A lone phenylalanine, flanked by a few other hydrophobic side chains, marks one end of an otherwise polar and highly charged site on the target, a DUF2524 domain-containing protein. A 93-residue minibinder lies across this site, making contact mainly through its third and fourth helices. All structures and binding outcomes here are computed predictions, not measurements.

Target sequence: MATRQSIDEFIQKSTETLEFANEQFDLSSRQEHYNEEEFSKAQLMLENTVNELEKLKDVANDQQRERLDRARVQIQSLQNQMILGISYDNE

Starting binder sequence: SAEEEAALRFTDEDARRALKELRAQYEAIAGEVSPGVALALALQLISFANDIADIARIDDPDEKKKQRVLLFYFYRDLGARLRELERRIERRR

The two are predicted to dock like this:
Amino acid sequence: MATRQSIDEFIQKSTETLEFANEQFDLSSRQEHYNEEEFSKAQLMLENTVNELEKLKDVANDQQRERLDRARVQIQSLQNQMILGISYDNE
Amino acid sequence: SAEEEAALRFTDEDARRALKELRAQYEAIAGEVSPGVALALALQLISFANDIADIARIDDPDEKKKQRVLLFYFYRDLGARLRELERRIERRR
Repeated sequence: MATRQSIDEFIQKSTETLEFANEQFDLSSRQEHYNEEEFSKAQLMLENTVNELEKLKDVANDQQRERLDRARVQIQSLQNQMILGISYDNE
Repeated sequence: SAEEEAALRFTDEDARRALKELRAQYEAIAGEVSPGVALALALQLISFANDIADIARIDDPDEKKKQRVLLFYFYRDLGARLRELERRIERRR
């Protein structure tokens, strides 16, 4: 069962996961290397994090829910960047 | 801004129509992208559909409006991804 402290800890861990995934994606883009297995694993990891953030909203207070919403937006922004690849900057 | 005003006017009916549109766009390109990209998009469509159902059950009108705004931006971002992928597929033909 998630506690209020456990929710705050998960939100912080989700930020670290996002930063790690973003760094790995940036490195892969610079090398112009696509690996289907690595991409699928990263997308599943990020979507699992989104699902967990949504479950935690059921027991979150208002402040925690706002943080969960923001974390989800950031994760989904990275998912979009990964789907579009290095052409993210071609606009 | 005009986009912020559109987000504030986004209704539950708009969201249901958006889901039908996004699904049709996904189905048009799913066979033309990598399996990982197809999976990622399918998972996000499922999340979008779940959000519609969750928002419909929100009693607090201020929270409901907030979640509809977040869903509008999700729709914008997912739609943009699908349109860009479709454009790339068409250019490669």

Each variant is built on and compared with the current lead, initially the starting binder. Residues belong to the binder unless identified as the target's.

Once L39F, L43V and R81Y are introduced, the binder is predicted to bind far more weakly. In the current lead, L39 and L43 on helix 3 rest against target L44 and E47, while R81 on helix 4 hydrogen-bonds to target N80 and touches target I83 and L84. The variant cannot be placed reliably on the target, and the blame cannot be assigned to any one mutation.

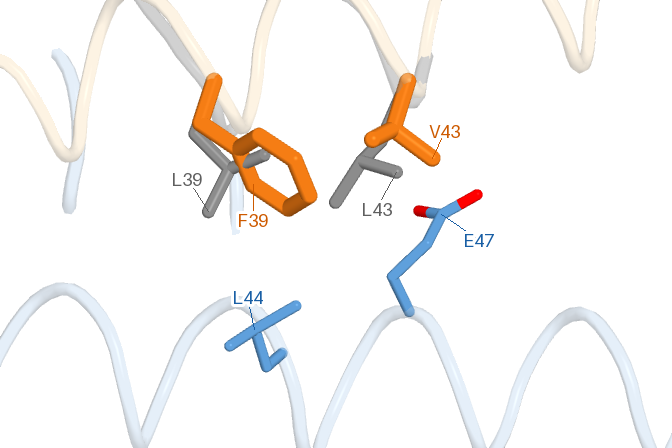
L39F and L43V are overlaid on the earlier pose near target L44 and E47, with old side chains gray, new ones orange and target residues blue. These views use one predicted model apiece and draw its polar contacts as dashes; a bond that most other predictions lack is treated as absent in the text.

With D54R in place, the binder is predicted to outperform the current lead, and the mutation is carried forward. On helix 3, D54 holds a negative charge close to target E54, whereas arginine forms a salt bridge with it. Turning repulsion into attraction apparently outweighs both the arginine's proximity to the positive target residues K57 and R72 and the loss of a hydrogen bond between Q44 and target Q79.

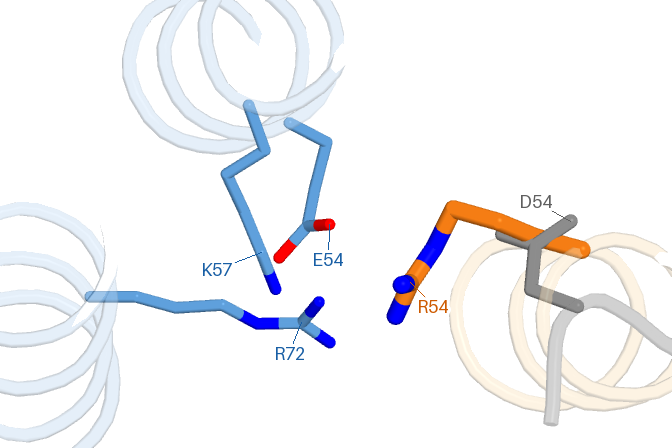
D54R is shown with target E54, K57 and R72.

The S47E variant is modelled as a far weaker binder than the current lead. There, S47 on helix 3 hydrogen-bonds to target R72. Glutamate might seem a natural partner for that arginine, but no dependable bound structure emerges. The longer, charged side chain may be crowded, or repelled by nearby target E47.

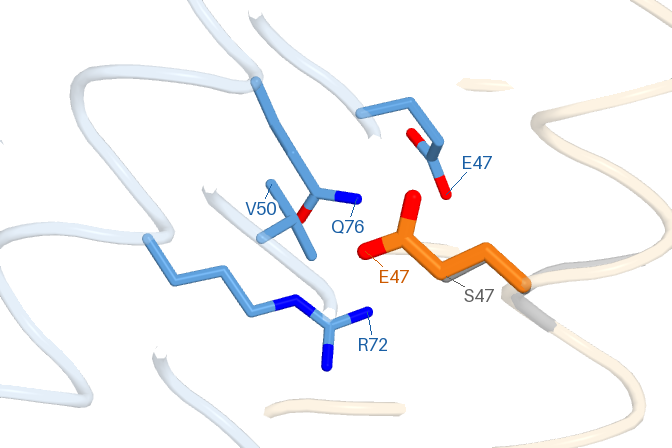
S47E is overlaid on the earlier pose beside target E47, V50, R72 and Q76.

Once L70K is introduced, predicted binding becomes much weaker. L70 on helix 4 lies against target D69, so lysine could in principle add a salt bridge, yet the variant's placement is uncertain. Leucine probably supplies packing that a flexible, charged side chain cannot replace.

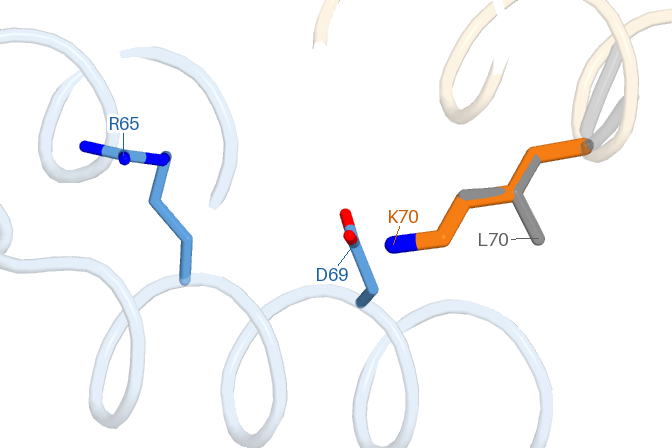
L70K is overlaid on the earlier pose near target R65 and D69.

With S34T, V37I and I46R in place, the binder is expected to outperform the current lead, and all three are kept. In the loop before helix 3, threonine preserves serine's hydrogen bond to target Y34 and adds packing against it. V37 touches target F39 and I86, and isoleucine retains the first of these contacts. Position 46 has no lasting target contact before or after. The extra packing at T34 is a plausible contributor, but no variant isolates it.

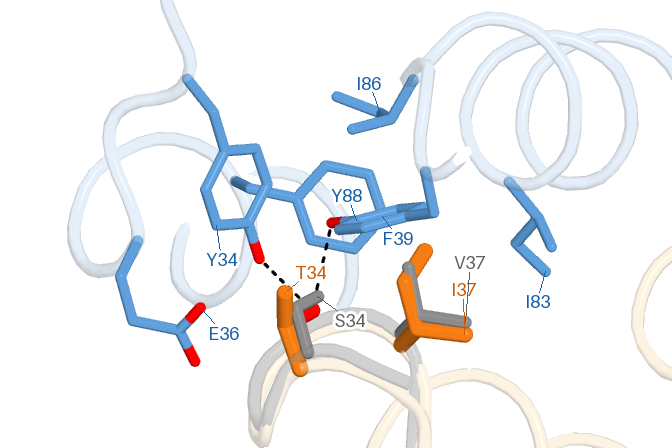
S34T and V37I are shown with target Y34, E36, F39, I83, I86 and Y88.

The Q67G variant is computed to be a much weaker binder than the current lead. Q67 on helix 4 hydrogen-bonds to target K57 and D69, and glycine reaches neither. Elsewhere, S47 gains a hydrogen bond to target N51, but K66 loses its salt bridge to target E66 and L39 leaves target L44. The missing polar links probably explain the drop, and glycine may also loosen the helix.

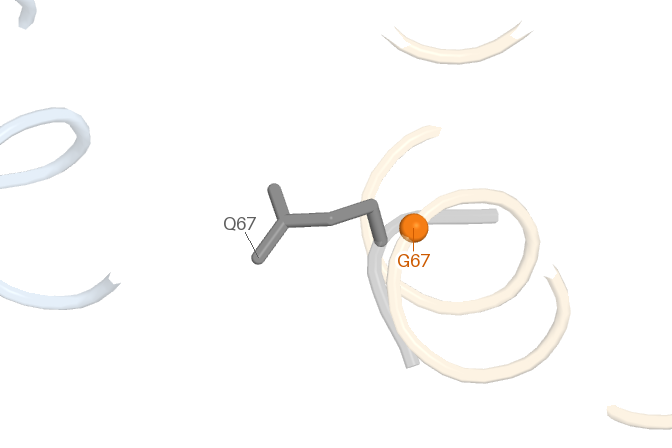
Q67G is shown with the old binder overlaid on the new pose.

Once T34I, Q44E and R92H are introduced, predicted affinity falls steeply. Isoleucine lacks the hydroxyl that T34 can offer target Y34, and glutamate puts a charge where Q44 hydrogen-bonds to target N80. R92 has no persistent target contact to lose. Without a trustworthy model of the new complex, these effects cannot be separated.

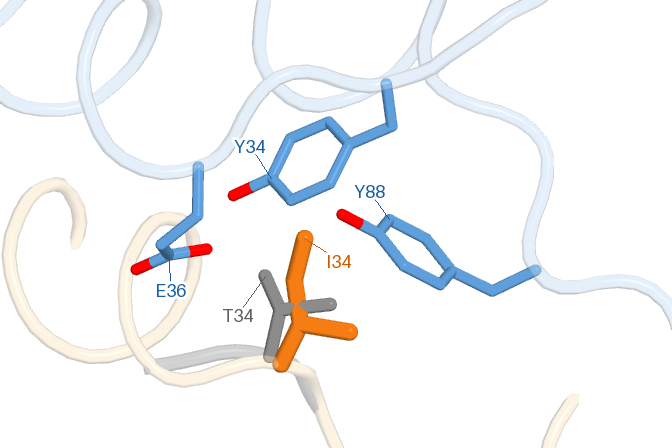
T34I is overlaid on the earlier pose near target Y34, E36 and Y88.

With T34S, G36A and F74L in place, the binder is predicted to underperform the current lead by a wide margin. Residue 34 lets go of target Y34 and only grazes target E36. Residue 36 trades its backbone hydrogen bond to target E36 for contact with target F39. On helix 4, L74 keeps phenylalanine's contact with target Q76 and adds target R72. P35 and L39 lose their packing, and K66 its salt bridge to target D69. Since serine bonds to target Y34 in the starting binder, G36A may be what disturbs this end, though it is not tested alone.

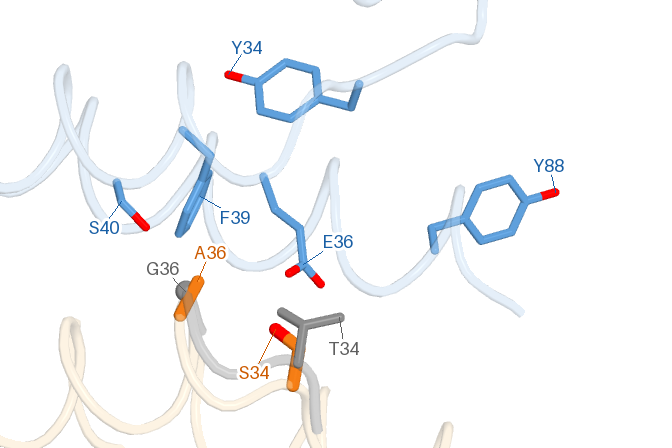
G36A and T34S are shown with target Y34, E36, F39, S40 and Y88.

The variant combining A40N, D51H and R91L is expected to bind far more weakly than the current lead. There, A40 tucks against target Q43 and I83, D51 forms a salt bridge with target R72, and R91 makes no regular target contact. Crowding at position 40 or loss of the bridge could each matter, but the variant gives no convincing bound arrangement to inspect.

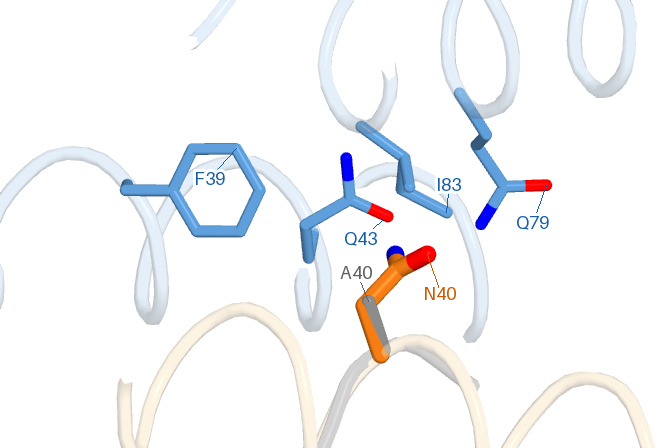
A40N is overlaid on the earlier pose among target F39, Q43, Q79 and I83.

Once L39V, F74S and R88V are introduced, the design becomes a far weaker binder in the predictions. In the current lead, L39 meets target L44, F74 meets target Q76, and R88 both leans on target L84 and hydrogen-bonds to its backbone. All three replacements are shorter and may together remove too much contact, although how the variant would sit is unclear.

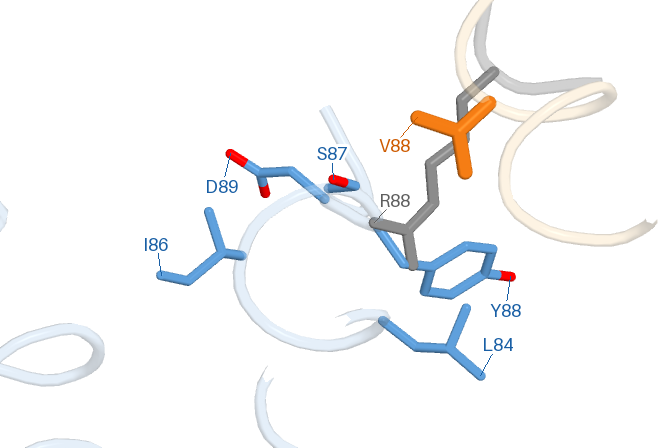
R88V is shown with target L84, I86, S87, Y88 and D89.

With D51M in place, the binder falls well short of the current lead in computed affinity. D51 on helix 3 sits near the like charge of target E54 while pairing with target R72. Methionine touches both but cannot form the salt bridge. Meanwhile, R54 gains a bridge to target D58, and L39 parts from target L44. The pairing with target R72 seems worth more than relief from the neighboring repulsion.

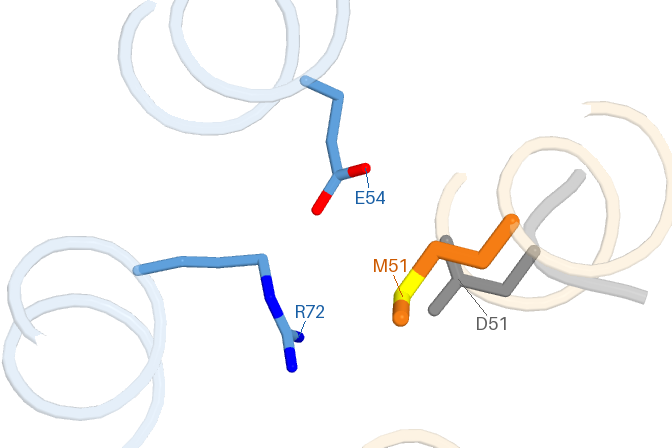
D51M is shown with target E54 and R72.

The G36M variant is predicted to be a much weaker binder than the current lead. Near the start of helix 3, G36 makes a backbone hydrogen bond to target E36. Methionine instead packs against target E36, F39 and I86, while T34 loses its hydrogen bond to target Y34, and P35 and L39 lose their packing. The earlier variant containing G36A shows the same losses, suggesting that a side chain here prevents a close approach.

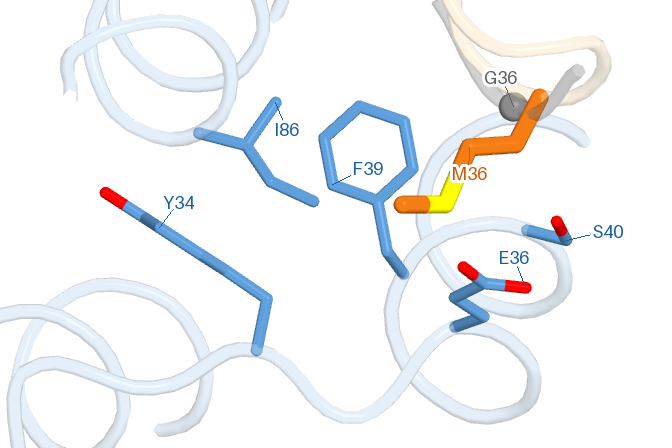
G36M is shown with target Y34, E36, F39, S40 and I86.

Once L43K is introduced, modelled binding weakens sharply. L43 on helix 3 lies against target L44 and E47. Lysine could in theory pair with the glutamate, but the variant has no well-defined position on the target. As at position 70, a leucine beside an acidic residue appears to be valuable for its nonpolar bulk.

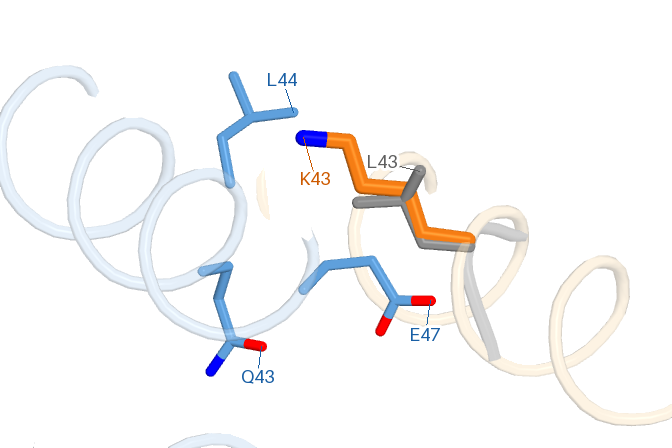
L43K is overlaid on the earlier pose beside target Q43, L44 and E47.

With R81V in place, the binder is predicted to outperform the current lead and replaces it. Valine gives up arginine's hydrogen bond to target N80 and its contact with target I83, but still packs against target N80 and L84. The contacts alone do not explain the gain. Perhaps a compact nonpolar side chain avoids the cost of partly burying a charge beside this hydrophobic patch.

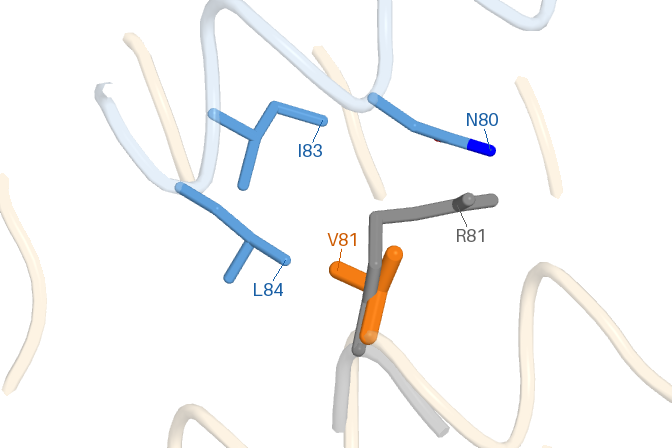
R81V is shown with target N80, I83 and L84.

The A80E variant is essentially no different from the current lead in predicted binding, and it is not kept. Neither alanine nor glutamate at this helix 4 position maintains contact with the target, which is presumably why the added charge matters so little.

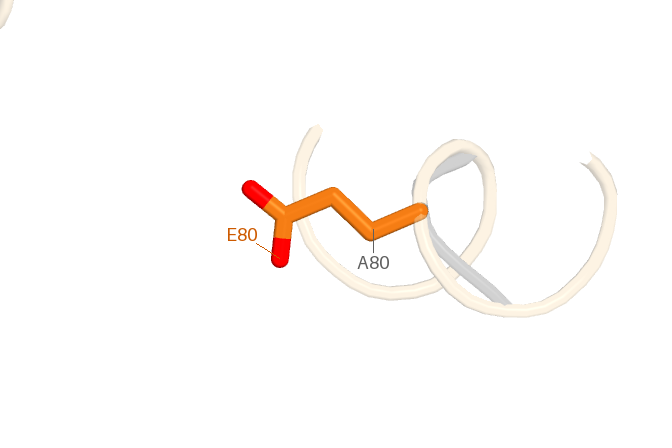
A80E is shown with no target residue close enough to be drawn.

Once A40L is introduced, the binder is expected to bind far less tightly. A40 on helix 3 fits against target Q43 and I83, but leucine touches only the glutamine. P35 also separates from target E36, and I37 from target F39 and I83. The larger side chain seems to prop the surfaces apart, consistent with the earlier variant containing A40N.

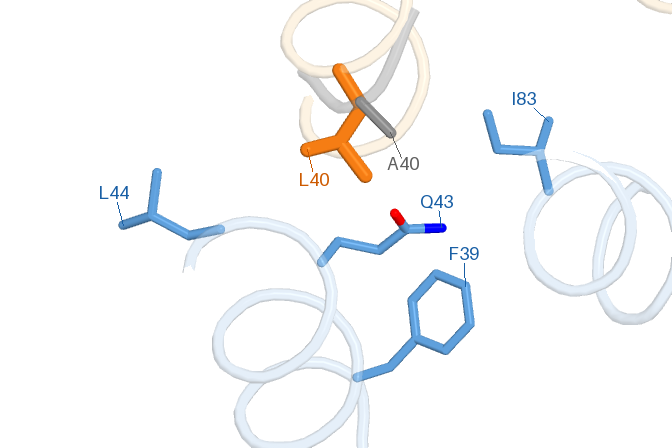
A40L is shown with target F39, Q43, L44 and I83.

The best design overall carries S34T, V37I, I46R, D54R and R81V. It is predicted to bind far better than the starting binder, and its interface is modelled with confidence.

Final binder sequence: SAEEEAALRFTDEDARRALKELRAQYEAIAGEVTPGIALALALQLRSFANDIARIARIDDPDEKKKQRVLLFYFYRDLGAVLRELERRIERRR

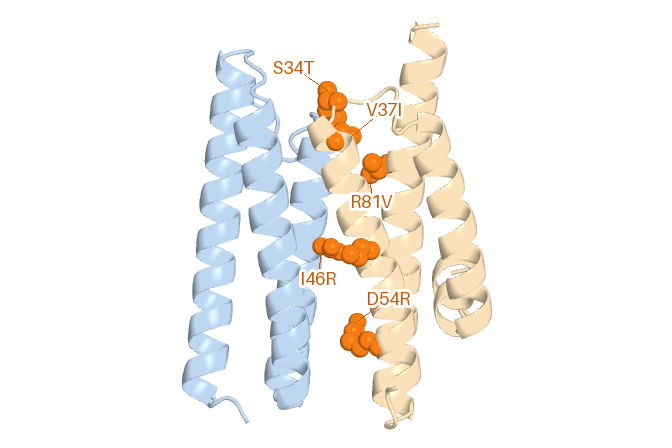
The final complex is shown with the target pale blue, the binder pale orange and the side chains that differ from the start as orange spheres.

Against this target, the predictions favor a close fit at the hydrophobic end of the site. That means a hydroxyl-bearing residue at position 34 for target Y34, glycine at 36, alanine at 40, and a branched nonpolar side chain at 37 for target F39 and I83. Beside target L84, they prefer valine to arginine at 81. Along the helices they favor leucine at 43 and 70 and a small polar residue at 47. Q44, F74 and R88 also make contacts, though their individual importance is untested.

At the charged end, the predictions favor specific polar partners: aspartate at 51 for target R72, arginine at 54 for target E54, and glutamine at 67 for target K57 and D69. They disfavor adding bulk at 36 or 40, stripping the polar groups from 51 or 67, and placing a charge at 43, 47 or 70 simply because an opposite charge lies nearby.